The binder, an antibody Fv, covered a face of its target made mostly of loops, one of them rich in cysteine and glycine, with short stretches of helix alongside. The target was a 2Fe-2S ferredoxin-type domain-containing protein from the PVC group. All structures, and every gain, loss or tie described here, were computed rather than measured.

Target sequence: MATCKVTFLPANVTVEVDPDDLPQRSEGEPGSLLDIALHNAVEIQHACGGNGVCGTCMVFIEAGMENLSETTEDELDTLQRRPDNATNSRLACQAVVKGDVTVRVPE

Starting binder: VH: QVQLVESGGGVVQPGRSLRLSCAASGFWDDLLLLHWVRQAPGKGLEWVALIFRFRPKAYYSDSVKGRFTISRDNSKNTLYLQLKSLRPDDTAVYYCVGFEPDESGHFYDHWGQGTLVTVSS VL: DIQMTQSPSSLSASIGDRVTITCRASRHIGYSLNWYQHKPGRAPKLLIYEASNLAAGVPSRFSGSGSGTDFTFTISSLQPEDFATYYCQQQGRNGLAFGGGTKVDIK

Predicted starting complex, target first:
């Protein structure tokens, strides 16, 4: 079992997580960036409660995109409603962590 | 501006069925989650069910699971609640609610005025 | 299902009083908690979203705080139009839950 380092910017908070030993209850997908952020007092908006429909939990992946779960068609549909959607955008509530990642939370 | 109008309430006997409708005017496409919430006389608000606008997923409170069915018809901008096996404790005003998130992280919820369902013999 | 325990169930207060209402979640919900005002004959009105954010057009005498399982709603100086029933509401992945409500009456 290898731990992962998840870094949230601009807050510059780095959390070591074990993807096999995640919090029992969460607002996003278990082990998602949102789940980890909320457990560690990092604020990410999630107006729909982490259901992947509102897009308010969109973040930018600065490093480690390959270390996140694959983006589904439903996530892509939600992302493209955002005018600031980018190729490195993910929904924090849907992106499950599998390795080291650096995430920028929009201000 | 979205307006939600419920209809289909009335007086029915226990064990019978009823279908509620909620017609939307305005930007139906902006309502990404759709809910039914009820309030029994002298009681508080109780969530009943939700459905996703663009996904076939629906969720139900434990009090109505197996008896109620939420659905929608996107071509008619209409949300439905099918109430089956009605009991006296299902008596309530039923509200239709639409969740509209915005791009900046705020959201709006739109509530109808309610329709009364009375279950009595 | 999440249980939301709201207290008190009712209170009497005078104009100008500070009113405090609490809500406890049966499990950790981060800050996915809203506060609603409900007056007879009207639809419920959102006051506070995501625990502490004031909804558009809501007077600043209303505030919310808390995260995790324990949440507080405050009216800093009660006004005549504030006599209503107040509900906490959890916005979750698999549904919603309302507290039992707090009826605020004039003393």
């Amino acid at each position: 079992m290898a731990t992962c380092k998840v870094t949230f910017l601009p807050a510059n908070v780095t959390v070591e997580v074990d993807p096999d030993d995640l919090p029992q209850r969460s607002e996003g997908e278990p082990g998602s960036l949102l789940d980890i952020a909320l457990h560690n007092a990092v604020e990410i908006q999630h107006a729909c409660g982490g259901n992947g429909v509102c897009g308010t939990c969109m973040v930018f992946i600065e490093a480690g995109m390959e270390n996140l779960s694959e983006t589904t068609e439903d996530e892509l549909d939600t992302l493209q409603r955002r005018p600031d959607n980018a190729t490195n955008s993910r929904l924090a509530c849907q992106a499950v962590v599998k390795g080291d990642v650096t995430v920028r939370v929009p201000e | 501006q979205v307006q939600l109008v419920e209809s289909g309430g009335g007086v029915v006997q226990p064990g019978r069925s009823l279908r509620l409708s909620c017609a939307a005017s305005g930007f139906w496409d902006d309502l990404l989650l759709l809910h039914w919430v009820r309030q029994a006389p002298g009681k508080g608000l109780e969530w009943v069910a939700l459905i996703f606008r663009f996904r076939p997923k629906a969720y139900y409170s434990d009090s109505v699971k197996g008896r109620f069915t939420i659905s929608r018809d996107n071509s008619k901008n209409t949300l439905y609640l099918q109430l089956k096996s009605l009991r006296p404790d299902d008596t309530a005003v039923y509200y239709c609610v639409g969740f509209e998130p915005d791009e900046s992280g705020h959201f709006y919820d739109h509530w109808g005025q309610g329709t009364l369902v009375t279950v009595s013999s | 299902d999440i249980q939301m325990t709201q207290s008190p169930s009712s209170l009497s207060a005078s104009i100008g009083d500070r009113v405090t209402i609490t809500c406890r979640a049966s499990r950790h919900i981060g800050y996915s908690l809203n506060w609603y005002q409900h007056k007879p004959g009207r639809a419920p009105k959102l006051l506070i979203y995501e625990a502490s954010n004031l909804a558009a057009g809501v007077p600043s005498r209303f505030s919310g705080s808390g995260s995790g399982t324990d949440f507080t709603f405050t009216i800093s100086s009660l006004q005549p139009e504030d006599f209503a029933t107040y509900y906490c509401q959890q916005q979750g992945r698999n549904g919603l839950a309302f507290g039992g409500g707090t009826k605020v009456d004039i003393k």

Numbering runs sequentially along each chain. H: and L: mark the binder's heavy and light chains, and unprefixed residues belong to the target. Each variant was compared with the template, the best design up to that point.

With H:glycine 105 to tyrosine and L:arginine 93 to valine, the predicted bond with the target was weaker than the template's. H:Gly105 in CDR-H3 had only grazed Ala47 and Thr56, while L:Arg93 in CDR-L3 had formed a salt bridge with Glu29 and a backbone hydrogen bond to Asn51. The variant could not be placed reliably, and neither substitution could be blamed alone.

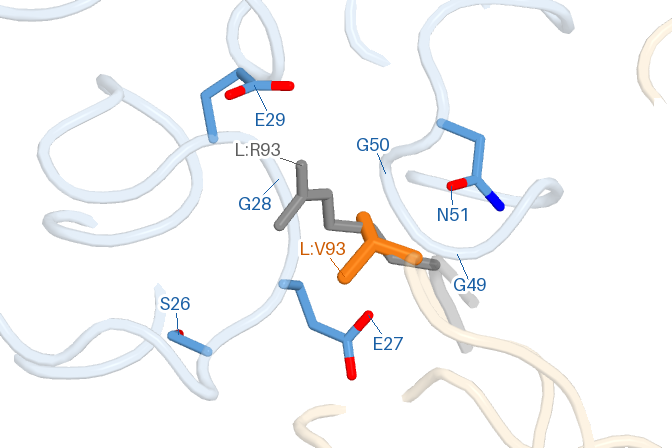
L:arginine 93 to valine near Glu27, Glu29 and Asn51, with the old side chain gray, the new one orange and target residues blue. Throughout, dashed lines are the polar contacts of just the one model drawn; the text follows the consensus of the predictions, so the two can differ.

After H:histidine 106 to threonine, the complex was expected to form about as readily. Neither side chain made lasting contact from this CDR-H3 position, and the template was kept.

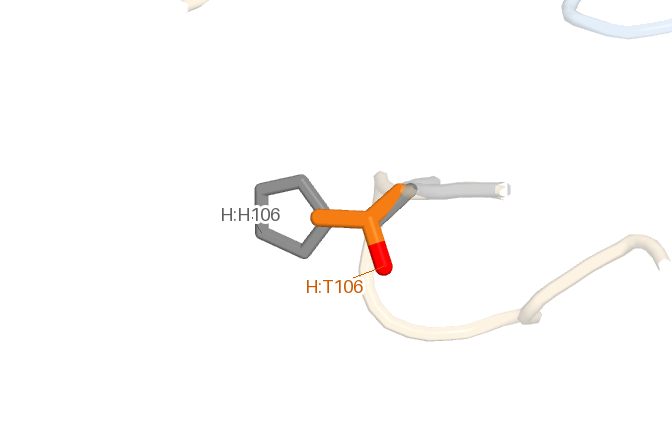
H:histidine 106 to threonine, with no target residue close enough to draw.

For H:arginine 55 to tyrosine, predicted binding deteriorated. From CDR-H2, the arginine had paired with Asp74 and hydrogen-bonded to the backbone of Asn51 and Gly52. No dependable pose emerged for tyrosine, probably because it offers neither the charge nor the same spread of hydrogen-bond donors.

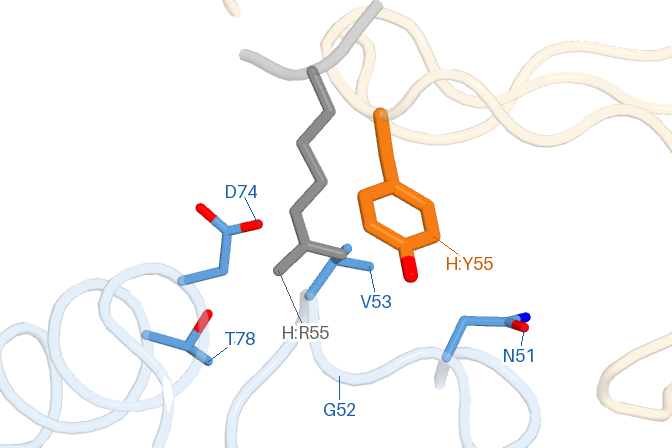
H:arginine 55 to tyrosine near Asn51, Gly52 and Asp74.

The computed call on L:glutamine 91 to glycine was worse. The glutamine in CDR-L3 had rested against Cys48. Removing it may have left a gap and loosened the loop, though the variant's placement was too uncertain to tell.

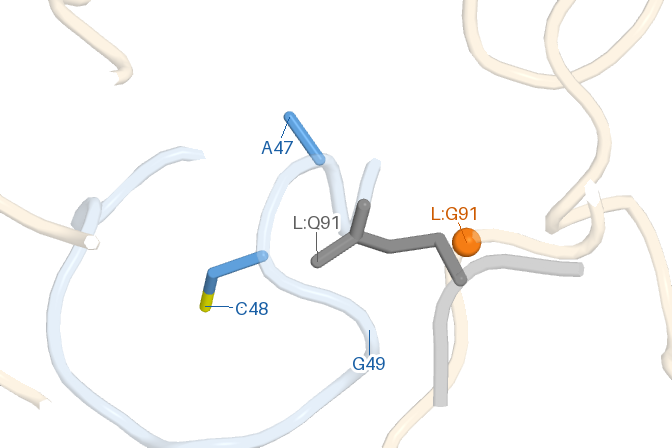
L:glutamine 91 to glycine near Ala47, Cys48 and Gly49.

With L:serine 32 to asparagine, the modelled hold was far firmer. The serine in CDR-L1 had hydrogen-bonded to Glu27 and His46. Asparagine gave up Glu27 but packed against His46 and bonded to both its side chain and its backbone, suggesting that the longer amide fitted this spot better. Heavy-chain packing around Cys48 and Cys54 also shifted. This variant became the template.

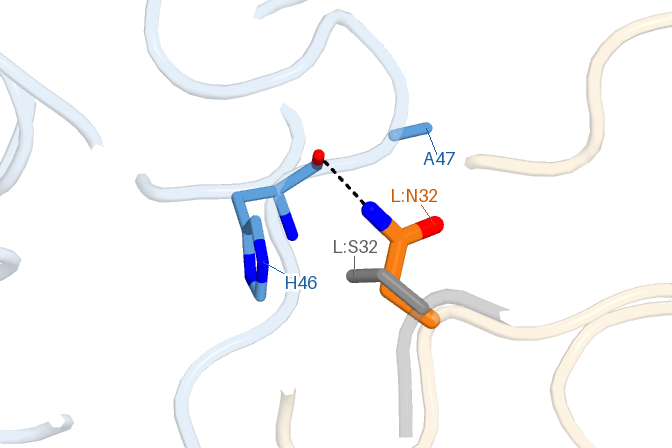
L:serine 32 to asparagine near His46 and Ala47, with the old binder laid onto the new pose.

Combining H:leucine 32 to arginine with L:arginine 27 to leucine weakened the predicted bond. In CDR-H1, the new arginine packed on Val53 and paired with Asp77, but came close to the like-charged Arg81. In CDR-L1, leucine lay against Arg25 and forfeited the salt bridge to Glu27. Either the repulsion or the lost pairing could have been responsible.

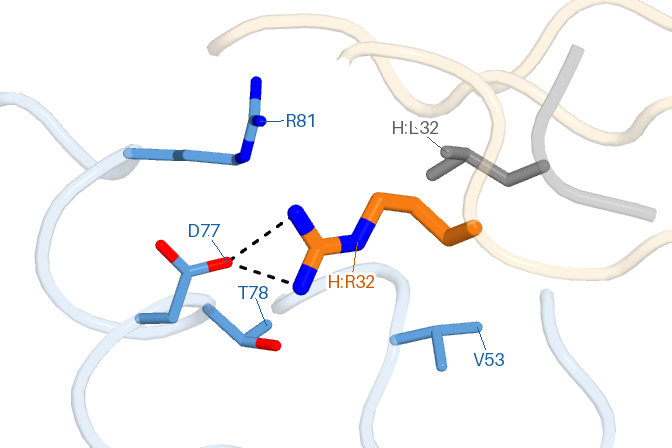
H:leucine 32 to arginine near Val53, Asp77 and Arg81.

After L:glycine 92 to asparagine, the complex was expected to form less readily. Both residues only brushed the target around Glu27 and Gly49, but neighbouring L:Arg93 lost a backbone hydrogen bond to Glu27. A side chain here may have disturbed the shape of CDR-L3.

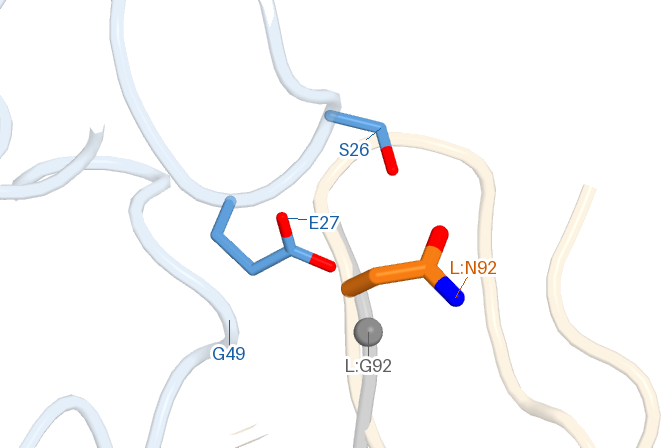
L:glycine 92 to asparagine near Ser26, Glu27 and Gly49.

For H:serine 104 to leucine, predicted binding held steady. The serine in CDR-H3 had skimmed Gln45, whereas leucine packed on Pro83 and bonded to Arg82 through its backbone. H:Arg55 meanwhile stopped packing on Asp74, perhaps offsetting the gain, and the substitution was not retained.

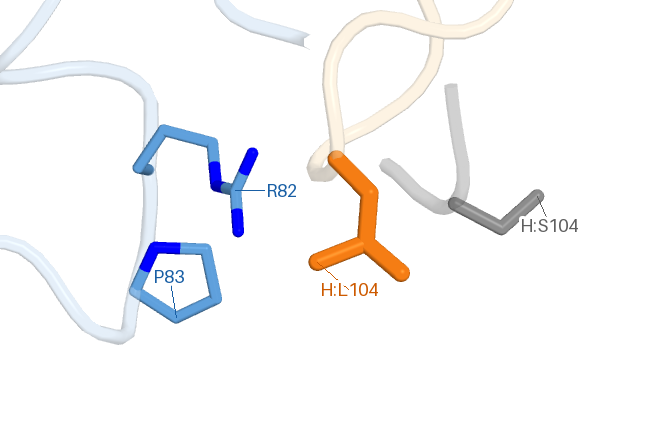
H:serine 104 to leucine near Arg82 and Pro83.

The computed call on L:glutamate 50 to glutamine was far worse. The glutamate in CDR-L2 had lightly touched Gln45 and Ala47, and glutamine actually packed on Ala47. Elsewhere, H:Phe107 left Cys48 and Cys54, and L:Arg93 lost its backbone bond to Glu27. The local contacts did not explain so large a drop.

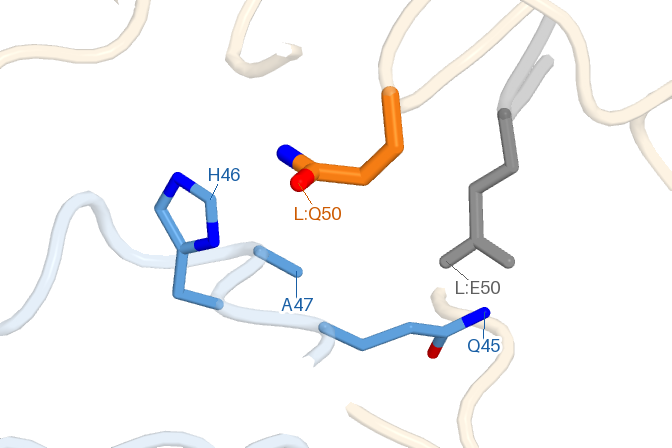
L:glutamate 50 to glutamine near Gln45, His46 and Ala47.

With L:arginine 27 to threonine, the modelled hold was far looser. Arginine had packed on Ser26 and paired with Glu27, while the short, neutral threonine scarcely reached Arg25. L:Asn32 also lost a hydrogen bond to His46. Together with the earlier leucine variant, this pointed to a need for a long, positive side chain.

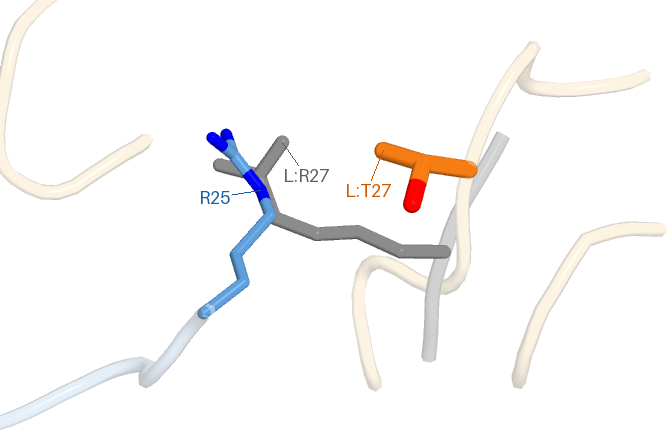
L:arginine 27 to threonine near Arg25, with the old binder laid onto the new pose.

In the variant carrying L:glycine 30 to isoleucine and L:glycine 92 to phenylalanine, the predicted bond was weaker. Isoleucine in CDR-L1 turned a slight touch on Leu38 into packing, but phenylalanine remained only loosely in contact. H:Arg55 lost its bond to Gly52, and packing on Cys48 and Cys54 thinned. This was consistent with L:92 preferring glycine, though the two effects were not separated.

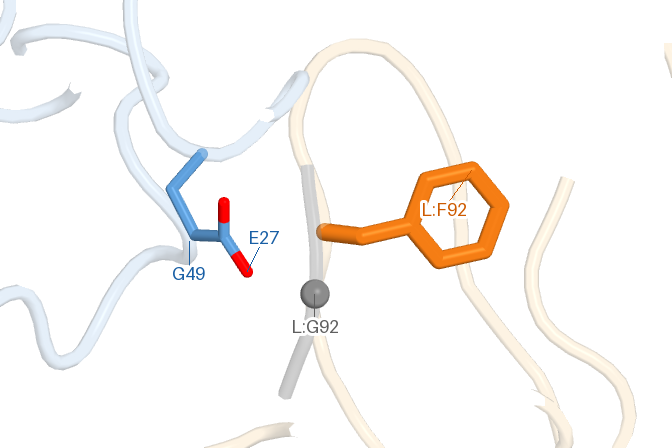
L:glycine 92 to phenylalanine near Glu27 and Gly49.

After L:arginine 93 to valine on its own, the complex was expected to form far less readily. The arginine had paired with Glu29, packed on Gly28 and made backbone hydrogen bonds to Glu27, Gly49 and Asn51. Valine yielded no trustworthy pose. It cannot form the salt bridge, and its branched shape may have unsettled those backbone bonds.

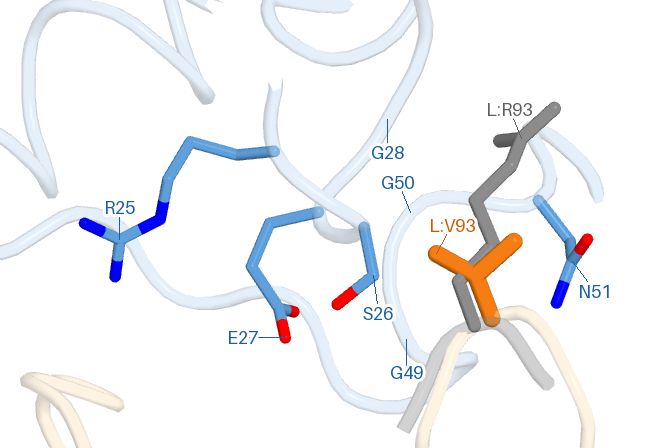
L:arginine 93 to valine near Glu27, Gly28, Gly49 and Asn51.

For H:phenylalanine 52 to isoleucine with H:glutamate 103 to proline, predicted binding improved. In CDR-H2, isoleucine kept the packing on Asn51 but not on Val53, which H:Leu32 took up. In CDR-H3, proline lay against Arg81 and Arg82, where glutamate had made no lasting contact, and H:Pro101 replaced H:Phe107 on Ala47 and Cys54. Proline may have stiffened the loop helpfully, but neither substitution was tested alone. Both entered the template.

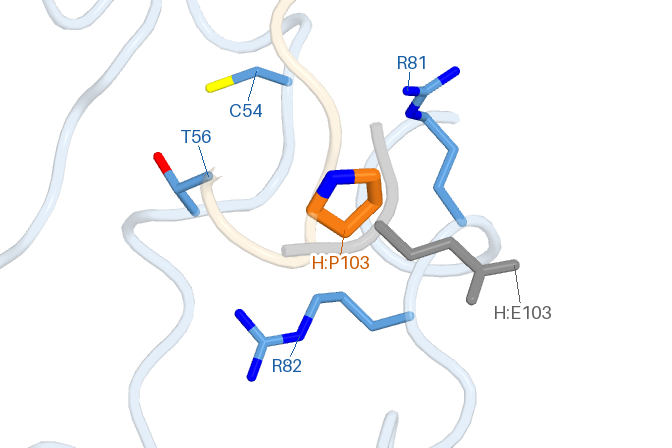
H:glutamate 103 to proline near Cys54, Arg81 and Arg82, with the old binder laid onto the new pose.

The computed call on L:glutamine 91 to asparagine was far worse. The shorter amide traded packing on Cys48 for a hydrogen bond to the Ala47 backbone, while H:Pro101 left Ala47 and H:Pro103 left Arg82. As with glycine, the likely problem was losing glutamine's reach.

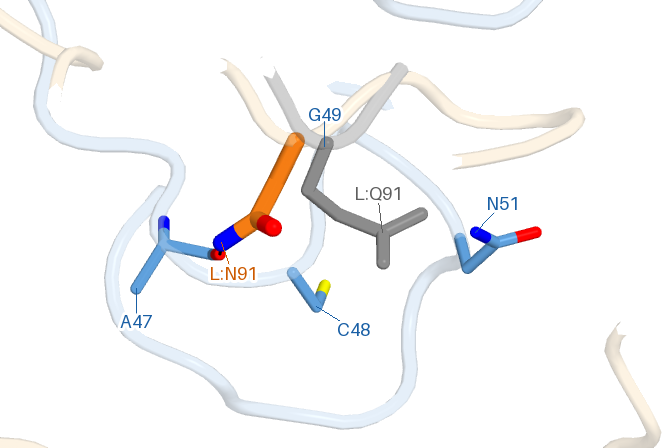
L:glutamine 91 to asparagine near Ala47, Cys48 and Asn51.

With H:isoleucine 52 to serine and L:isoleucine 29 to asparagine, the modelled hold was far looser. Serine no longer packed on Asn51, and both CDR-H3 prolines lost contacts. L:29 in CDR-L1 barely met His46 before or after, so any effect there may have come through loop shape. Both substitutions removed hydrophobic bulk, and their shares remained unknown.

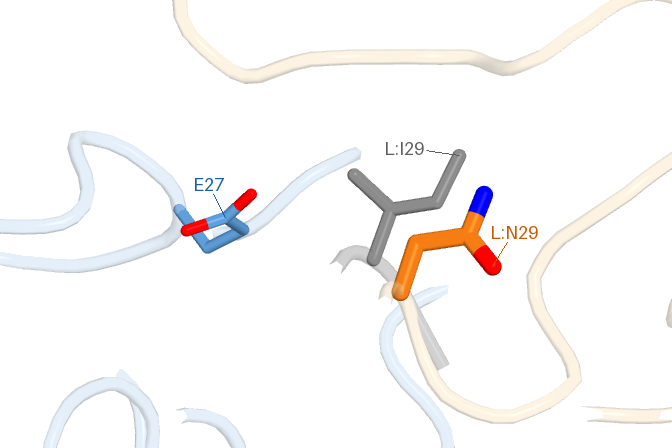
L:isoleucine 29 to asparagine near Glu27.

In the L:tyrosine 31 to lysine variant, the predicted bond was stronger. Both CDR-L1 side chains packed on Glu43, and L:His28 lost its contact with Leu38. A positive charge plausibly suited the acidic neighbour, but no salt bridge appeared, so the contacts left the gain unexplained. Lysine joined the template.

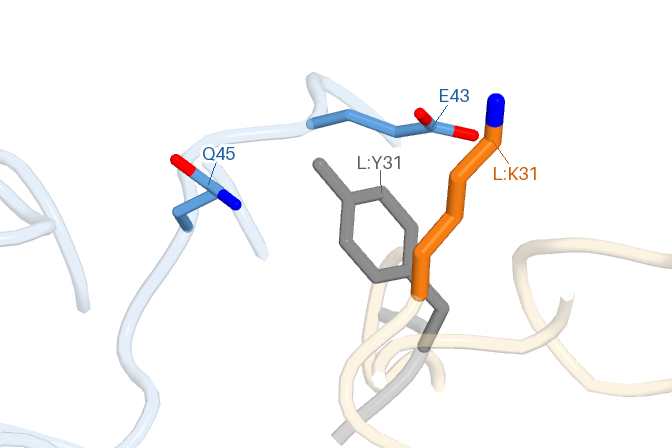
L:tyrosine 31 to lysine near Glu43 and Gln45.

After H:phenylalanine 107 to leucine, the complex was expected to form about as readily. By then this CDR-H3 ring only grazed Ala47, so leucine's lack of contact apparently cost little. The template was unchanged.

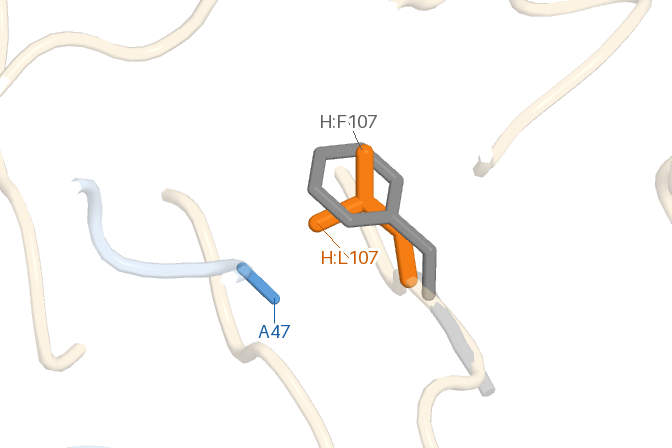
H:phenylalanine 107 to leucine near Ala47.

The best design overall carried L:Lys31, L:Asn32, H:Ile52 and H:Pro103. It was predicted to bind far better than the starting binder, and its interface was modelled with confidence.

Final binder: VH: QVQLVESGGGVVQPGRSLRLSCAASGFWDDLLLLHWVRQAPGKGLEWVALIIRFRPKAYYSDSVKGRFTISRDNSKNTLYLQLKSLRPDDTAVYYCVGFEPDPSGHFYDHWGQGTLVTVSS VL: DIQMTQSPSSLSASIGDRVTITCRASRHIGKNLNWYQHKPGRAPKLLIYEASNLAAGVPSRFSGSGSGTDFTFTISSLQPEDFATYYCQQQGRNGLAFGGGTKVDIK

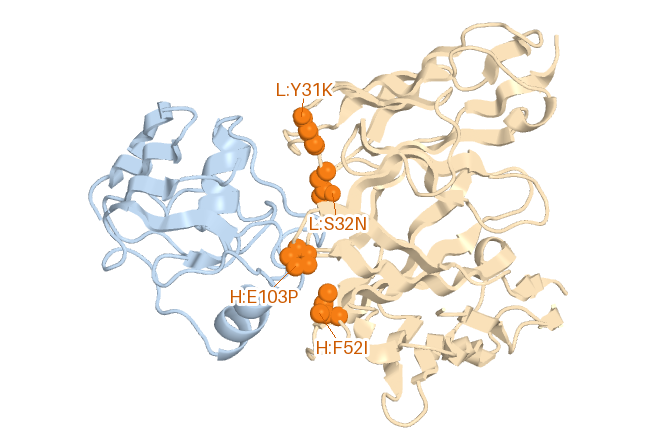
The whole final complex, with the target pale blue, the binder pale orange and side chains that differ from the start as orange spheres.

For this target, the predictions favored long, positive side chains facing its acidic residues: L:Arg27 at Glu27, L:Arg93 at Glu29, H:Arg55 at Asp74 and L:Lys31 beside Glu43. They favored amides of the proper length, with L:Asn32 bonding to His46 and L:Gln91 reaching Cys48. Nonpolar H:Leu32, H:Leu33, H:Ile52 and H:Pro101 covered the loop from Ala47 to Cys54, and H:Pro103 lay against Arg81 and Arg82.

The predictions argued against replacing those arginines with neutral residues, shortening L:Gln91, neutralizing L:Glu50 or adding a side chain at L:Gly92. Evidence against a positive charge at H:32, or small polar residues at H:52 and L:29, came only from paired substitutions. H:104, H:106 and H:107 tolerated the replacements tried, with no predicted gain.